The target was a spore coat protein U domain-containing protein from Sphingomonadales, or possibly one domain of it.

Target sequence: MADDKADLSIKGNIALACTVSPDERDVTVDLNLTTEQTAGSLTYRCNGANGFTRTIVSDNSGRLNNAAGANRGFVPYTVTHSGGSGIAIGTPVSLATAFTNSLASSAAFVNGQTGQLRLILAKPASATDANPLFAGDYTDVIRVSITAN

Starting minibinder, 81 residues: SRYPFLPDDDYVRRVRLIEEYREGDELVLIIEAEPVDEDEMPYAMWDYHMRIMEELGGGPRIQSSYRNGKLYFEVRIRLRR

Predicted starting complex, target first:
Amino acid sequence: MADDKADLSIKGNIALACTVSPDERDVTVDLNLTTEQTAGSLTYRCNGANGFTRTIVSDNSGRLNNAAGANRGFVPYTVTHSGGSGIAIGTPVSLATAFTNSLASSAAFVNGQTGQLRLILAKPASATDANPLFAGDYTDVIRVSITAN
Amino acid sequence: SRYPFLPDDDYVRRVRLIEEYREGDELVLIIEAEPVDEDEMPYAMWDYHMRIMEELGGGPRIQSSYRNGKLYFEVRIRLRR
């Protein structure tokens, strides 16, 4: 017995891959500037189909700490983020605790979406015993991650 | 007041609890405030965010935002058991 037709079942796969890449790892900011300044340019790539979650965490709870210790001084900040396809953070947010938000999937994210993370520094006008603003380097690390939903 | 972080302080004023409700196993608070000095808004946001976290013992999830001249804080507290 023979059929005059055949069905071929064909299958392939594209693996899930999501990344966040900075253009530079070390960024210097001006502690005397009170307007937005760039903290880095980030490129987001993700081929997940069901959206993804971005998490932004500051090691120093939303402040730059004197490298010799926060008791020698600290400068709080808030952040904004430029860019399209939902990566923008258009008004300031604090990183005193982790910031999270959901991003919708799109071809733009498969190809890569780039935006700038920006700081708005909140240096007190006067030194106090609790925040003496001593000389030295003031540092933080901002960690950005994405997870496919 | 019911929560120790609701009175005004040197950096925020007109602090109000505008919503309080349960969502699953969490108590959700929505707090509205104004910066006392608009030019110090970034410090006011950070400082009040830290004040909430410190008063609640470091467990809650807190997200802050600023829109239309007002600060908003969404606080999610996991309910015991």
């Amino acid at each position: 017995m023979a059929d005059d037709k055949a069905d071929l079942s064909i299958k392939g796969n594209i693996a899930l891959a999501c990344t966040v890449s900075p253009d530079e790892r070390d960024v210097t900011v001006d502690l005397n500037l009170t307007t937005e300044q760039t903290a880095g340019s980030l490129t987001y790539r993700c081929n997940g189909a069901n959206g993804f979650t971005r998490t932004i965490v500051s090691d120093n709870s939303g402040r730059l700490n004197n490298a010799a210790g926060a008791n020698r001084g600290f400068v709080p900040y808030t952040v904004t983020h430029s860019g399209g396809s939902g990566i923008a953070i258009g008004t300031p947010v604090s990183l005193a605790t982790a910031f999270t938000n959901s991003l919708a999937s799109s071809a733009a994210f498969v190809n890569g979406q780039t935006g700038q993370l920006r700081l708005i520094l909140a240096k007190p006008a006067s030194a106090t015993d609790a925040n003496p603003l001593f000389a030295g380097d003031y540092t933080d690390v901002i960690r950005v991650s994405i997870t496919a939903n | 007041s019911r929560y120790p972080f609701l009175p005004d302080d040197d950096y925020v004023r007109r602090v109000r609890l505008i919503e309080e409700y349960r969502e699953g196993d969490e108590l959700v608070l929505i707090i509205e405030a104004e910066p006392v000095d608009e030019d110090e808004m970034p410090y006011a946001m950070w400082d009040y965010h830290m004040r909430i976290m410190e008063e609640l013992g470091g467990g809650p999830r807190i997200q802050s935002s600023y829109r239309n001249g007002k600060l908003y804080f969404e606080v999610r507290i996991r309910l015991r058991r």

The target site combined strand residues, including F74, P76, T78 and I120, with loops at S61–G62, T91–T97 and A122–K123. The binder faced it with its first helix and third strand. Each round mutated the best design so far, called the baseline. All structures and binding effects described here were computed, not measured.

## Round 1: H49L

Binder helix residue H49 lay against target S94 and A96 and hydrogen-bonded to T97. H49L was predicted to be severely damaging. Leucine retained only the A96 contact, and its inability to hydrogen-bond with T97 probably contributed.

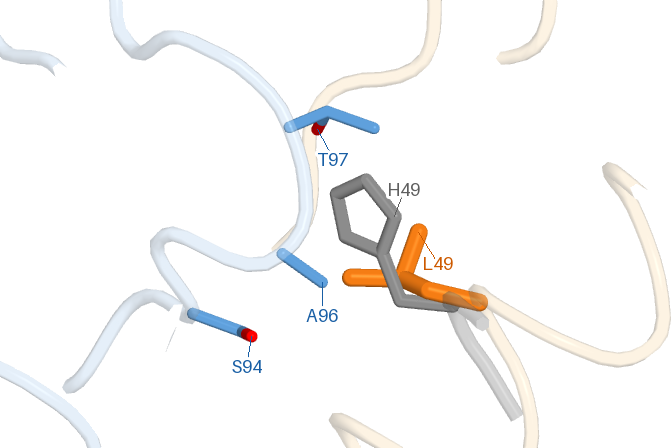
H49L beside target S94, A96 and T97, with the old side chain gray, the new one orange and target residues blue. In every panel, a dashed line is a polar contact in that particular model; the text goes by what most predictions agree on, which may be fewer bonds.

## Round 2: W46E/H49N/I62Q/Y66W

Binder W46 touched target G62, R63, F74, P76 and A96 and hydrogen-bonded to the S61–G62 backbone. Binder H49 and the I62 backbone bonded to target T97, and the Y66 backbone to T91. Computed binding went down sharply. No reliable pose emerged, leaving the individual effects unresolved.

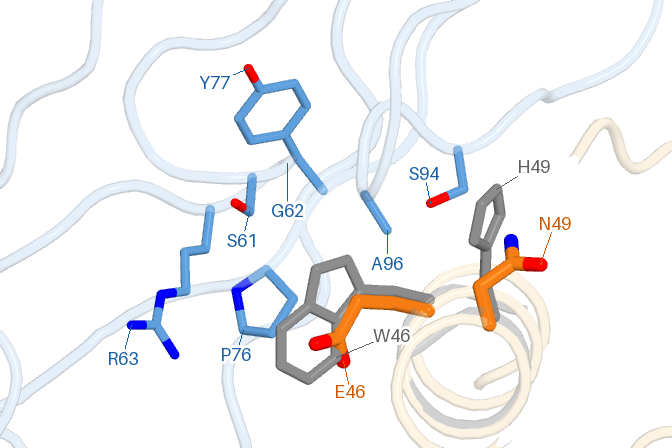
W46E/H49N overlaid on the baseline pose near target G62, P76 and A96.

## Round 3: W46T

This mutation replaced only the tryptophan spanning target G62, P76 and A96. A large predicted loss followed. Threonine merely grazed the site, suggesting that it was too short to replace the indole's packing and hydrogen bonding.

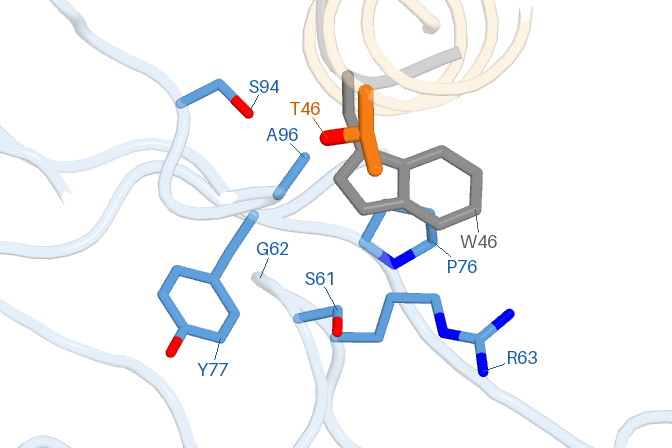
W46T near target S61, G62, P76 and A96.

## Round 4: Y66N

In the binder's third strand, Y66 made a backbone hydrogen bond to target T91. Y66N greatly underperformed in silico. Asparagine touched target P92 and paired with its backbone, while binder M41 and M45 lost contact with that proline. The strand mutation may therefore have disturbed how the helix sat.

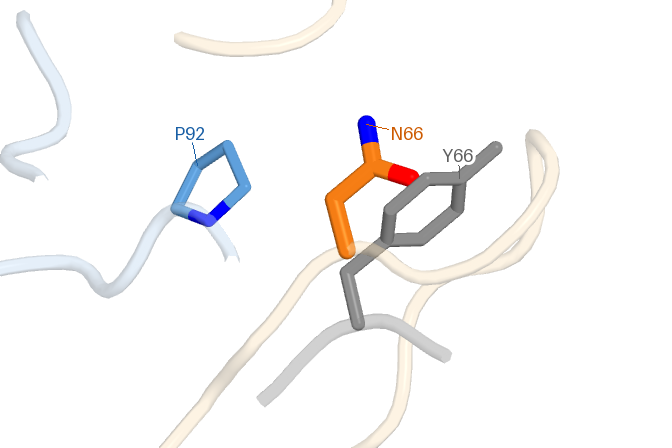
Y66N beside target P92.

## Round 5: S64L

On the same strand, S64 hydrogen-bonded to the backbone of target S94. S64L was predicted to impair binding severely. The complex could not be placed confidently, but a bulky nonpolar group plausibly suited this polar backbone poorly.

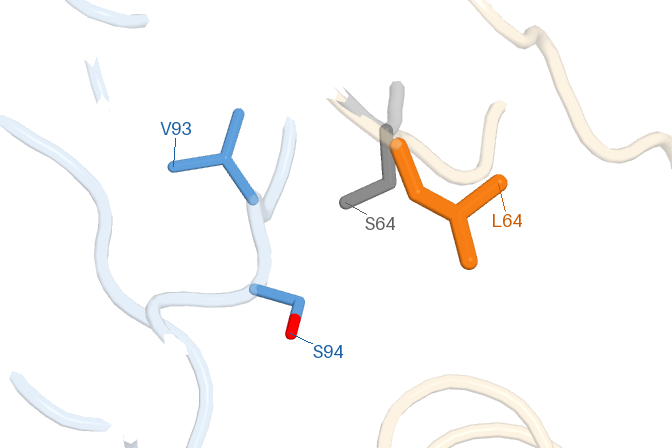
S64L near target V93 and S94.

## Round 6: Q63R

Binder strand residue Q63 rested on target F99 and bonded to the T100 backbone. With arginine, computed binding went down steeply. Both interactions persisted, so the contacts did not explain the result.

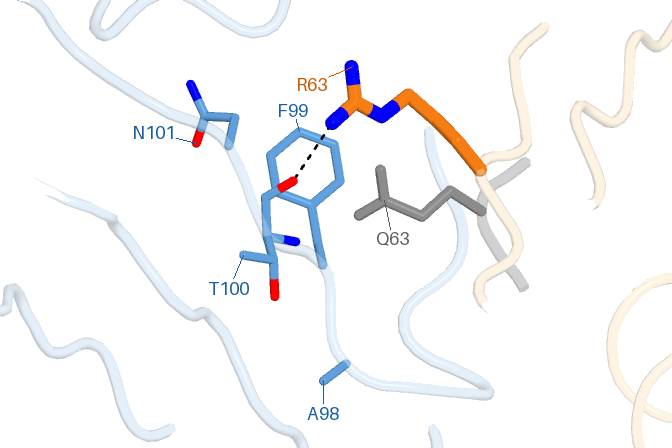
Q63R beside target F99 and T100.

## Round 7: E40N

Binder E40, in the loop before the helix, had no consistent target contact. E40N was predicted to be advantageous and entered the baseline. Asparagine lay against target K123 and hydrogen-bonded to its backbone. Binder D39 also reached K123, and P42 gained target Y77 and T78, although the helix lost some packing on P92 and S94. The amide, which unlike glutamate can donate hydrogen bonds, probably anchored the loop.

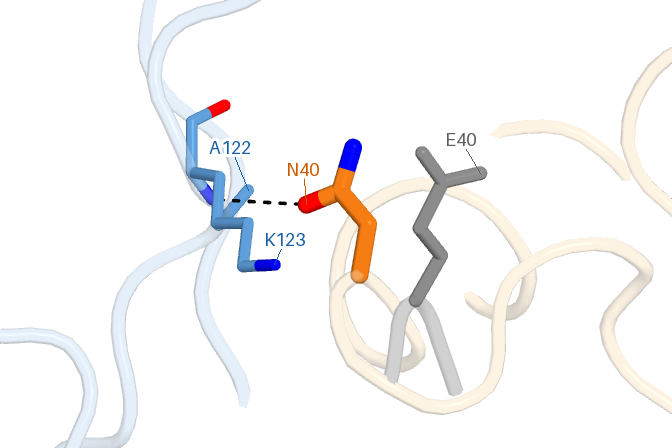
E40N beside target A122 and K123.

## Round 8: Y43N/M45K/W46L/M53L

Along the binder helix, Y43 contacted target P76, A122 and N131, while M45 touched T78, V93 and S94. Binder W46 covered the patch around target P76, and M53 met T97. The combination was predicted to be highly damaging. It gave no dependable pose, perhaps because two aromatic rings were removed together.

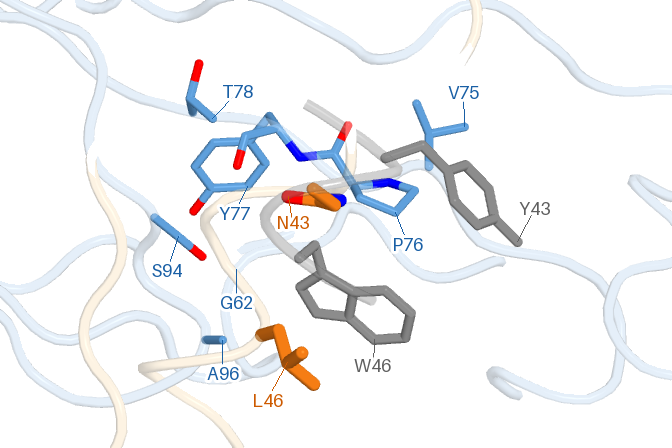
Y43N/W46L overlaid on the baseline pose near target G62, P76 and A96.

## Round 9: P42M/Y43S/M53H/Q63I

Binder P42 nestled among target Y77, T78 and I120–A122. Binder Y43, M53 and Q63 touched target P76, T97 and F99, respectively. This variant underperformed by a wide margin in silico. Its placement was uncertain, and no single mutation could be blamed.

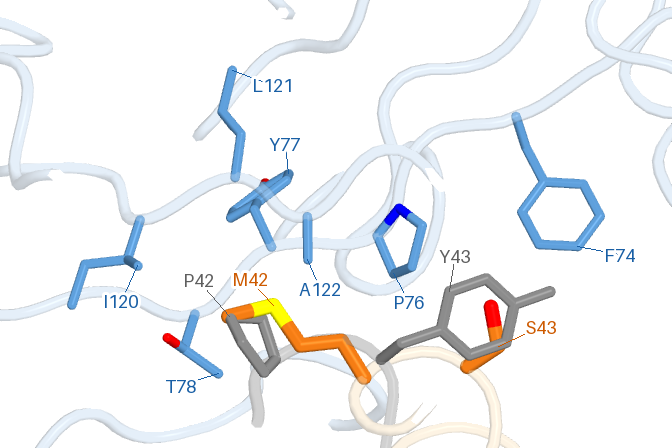
P42M/Y43S near target P76, Y77, I120 and A122.

## Round 10: I62S

Binder strand residue I62 bonded through its backbone to target T97. I62S produced a predicted loss. Serine kept that bond and added another to T97, so extra hydrogen bonding was not sufficient. Isoleucine's preference for strand conformations may have mattered more.

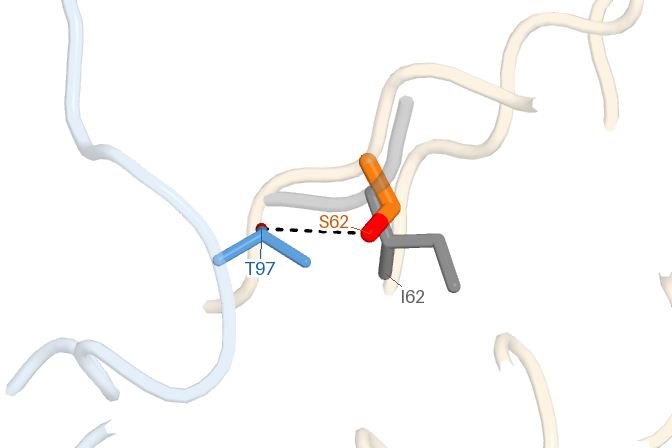
I62S beside target T97.

## Round 11: D39E/P42I/W46S/S65F

Binder D39 touched target K123, P42 and W46 flanked target P76, and S65 only brushed T91–V93. Together the mutations were predicted to impair binding. E39 formed a salt bridge with target K123, I42 remained well packed, and F65 reached V93. However, S46 retained only target P76, and binder N40 lost its hold on K123. These losses probably outweighed the additions.

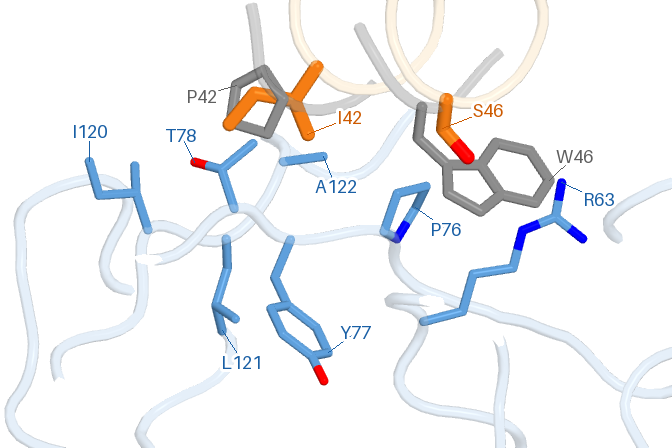
P42I/W46S near target R63, P76, T78 and I120.

## Round 12: D39W

Binder loop residue D39 lay against target K123. D39W brought a large predicted loss. Tryptophan spread across target K123, P124 and A125, but binder N40 lost packing against K123, and P42 against T78. The large ring may have displaced its neighbors.

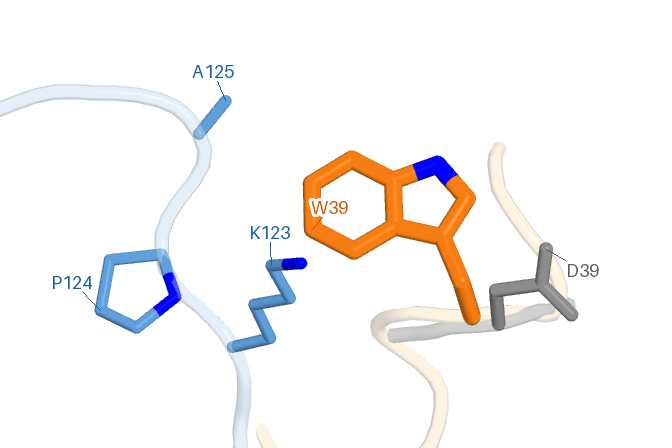
D39W beside target K123, P124 and A125.

## Round 13: R22E/P42A/M45N/M53A

R22, in the binder's first strand, had no lasting target contact. Binder P42 sat between target Y77 and I120, M45 touched T78, V93 and S94, and M53 met T97. The set was predicted to be tolerated, with little net change, and the baseline was retained.

E22 stayed out of contact, A42 kept target I120 and A122, and A53 scarcely reached T97. N45 touched target T78 and bonded to the P92 backbone, while binder H49 gained a bond to S94. These polar interactions may have offset the reduced packing.

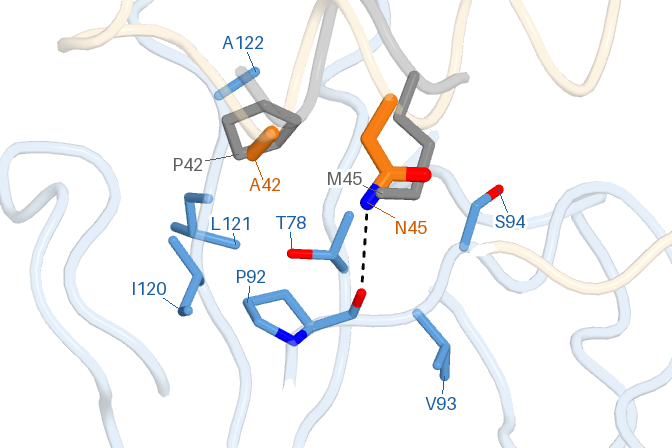
P42A/M45N near target T78, P92, I120 and A122.

## Round 14: R13K/M41F/M45L/S64N

Binder loop residue R13 made no regular target contact. M41 touched target P92, M45 lay against T78, V93 and S94, and S64 now only skimmed P92–S94. Computed binding went up, and all four mutations joined the baseline.

F41 bridged target P92 and I120, L45 kept V93 and S94, and N64 met S94 and bonded to its backbone. Binder K13 remained uninvolved, while I62 and Q63 lost their contacts with target T97, F99 and T100. The broader ring and longer polar side chain plausibly helped, although this round did not separate their effects.

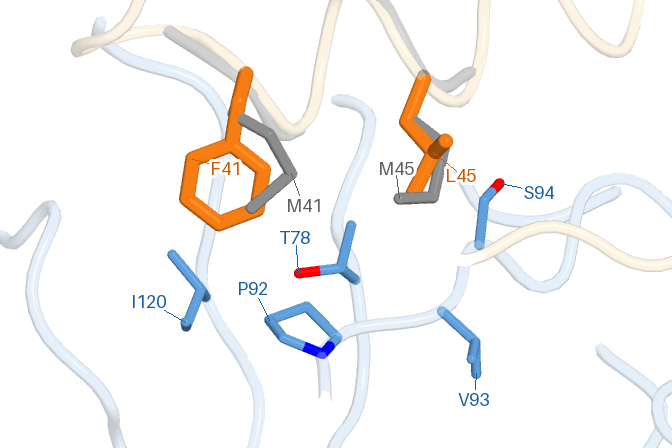
M41F/M45L near target P92, V93, S94 and I120.

## Round 15: D37Y/Y43H/N64A/Y66Q

Binder loop residue D37 formed a salt bridge with target K123, and Y43 touched F74, P76 and A122. Binder N64 and Y66 bonded to the target backbone at S94 and P92. Replacing all four was predicted to be very damaging. No trustworthy pose resulted, possibly because loop, helix and strand contacts were disrupted at once.

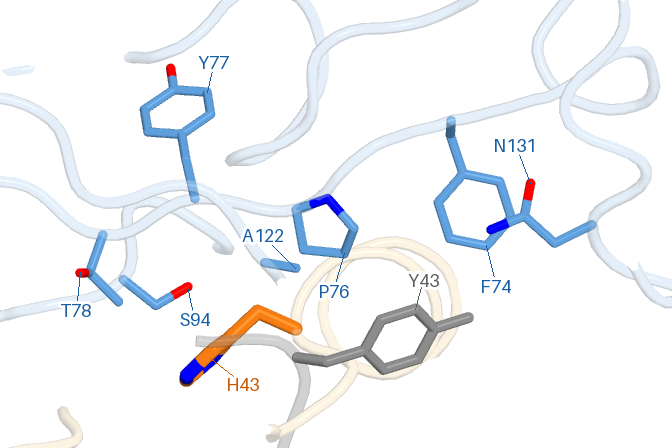
Y43H overlaid on the baseline pose near target F74, P76 and A122.

## Round 16: F41V

At the start of the binder helix, F41 spanned target P92 and I120. F41V underperformed in silico. Valine held neither contact, supporting the idea that phenylalanine's reach had contributed in round 14.

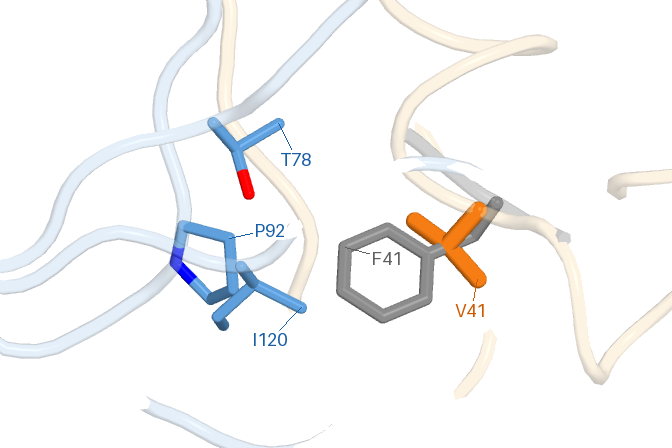
F41V near target T78, P92 and I120.

## Round 17: N40Q/P42R/H49N/N64W

Binder N40, H49 and N64 hydrogen-bonded to target K123, T97 and S94, respectively, while P42 fitted against Y77, T78 and I120–A122. The predicted loss was large. The pose was unresolved, so crowding by arginine and tryptophan remained only a possible explanation.

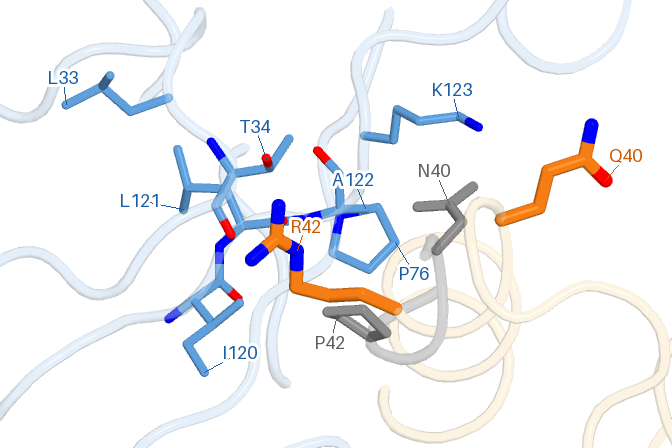
N40Q/P42R overlaid on the baseline pose near target I120, A122 and K123.

## Round 18: P42L

Here only the binder proline enclosed by target Y77, T78 and I120–A122 changed. Computed binding went down drastically, with no convincing pose. Leucine may have fitted this recess poorly. Alanine had been tolerated and isoleucine had still docked, both alongside other mutations, so shape probably mattered as well as size.

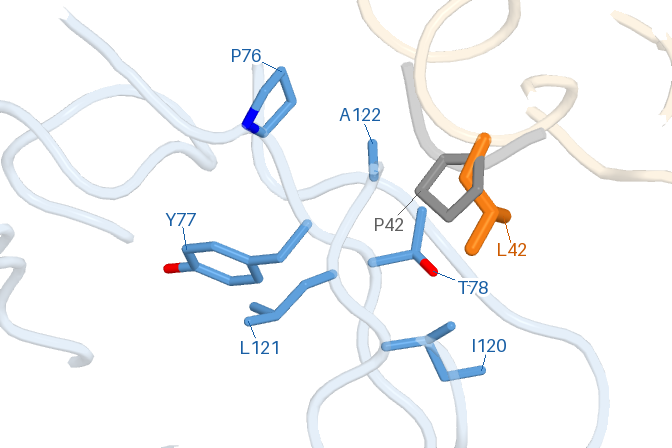
P42L near target Y77, T78, I120 and A122.

## The resulting design

The best design came from round 14 and carried R13K/E40N/M41F/M45L/S64N. It far outperformed the starting binder in silico, with a confidently predicted interface.

Final sequence: SRYPFLPDDDYVKRVRLIEEYREGDELVLIIEAEPVDEDNFPYALWDYHMRIMEELGGGPRIQNSYRNGKLYFEVRIRLRR

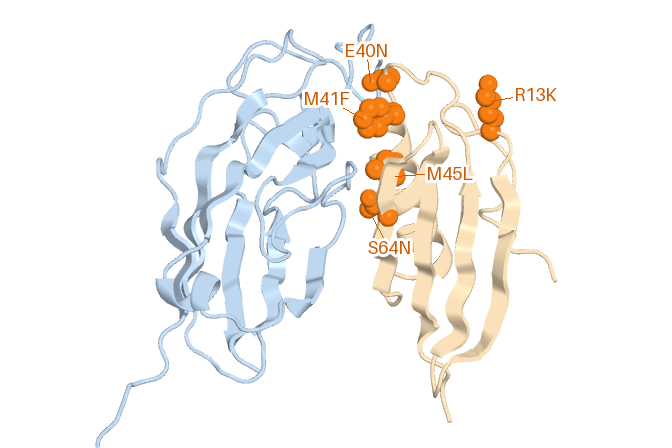
The final complex, with the target pale blue, the binder pale orange and side chains differing from the start shown as orange spheres.

The predictions favored a binder helix with aromatic packing: W46 across target G62, P76 and A96, and F41 between P92 and I120. Binder Y43 also covered target P76, although it was never mutated alone. Compact proline suited binder position 42, and histidine at 49 supplied a hydrogen bond to target T97. Positions 45 and 53 appeared more permissive.

Around this core, the predictions favored small polar side chains facing the target backbone, with N40 at target K123 and N64 at S94, and retention of binder I62, Q63 and Y66. They disfavored shrinking binder F41 or W46, introducing leucine at 42, 49 or 64, and placing tryptophan at 39.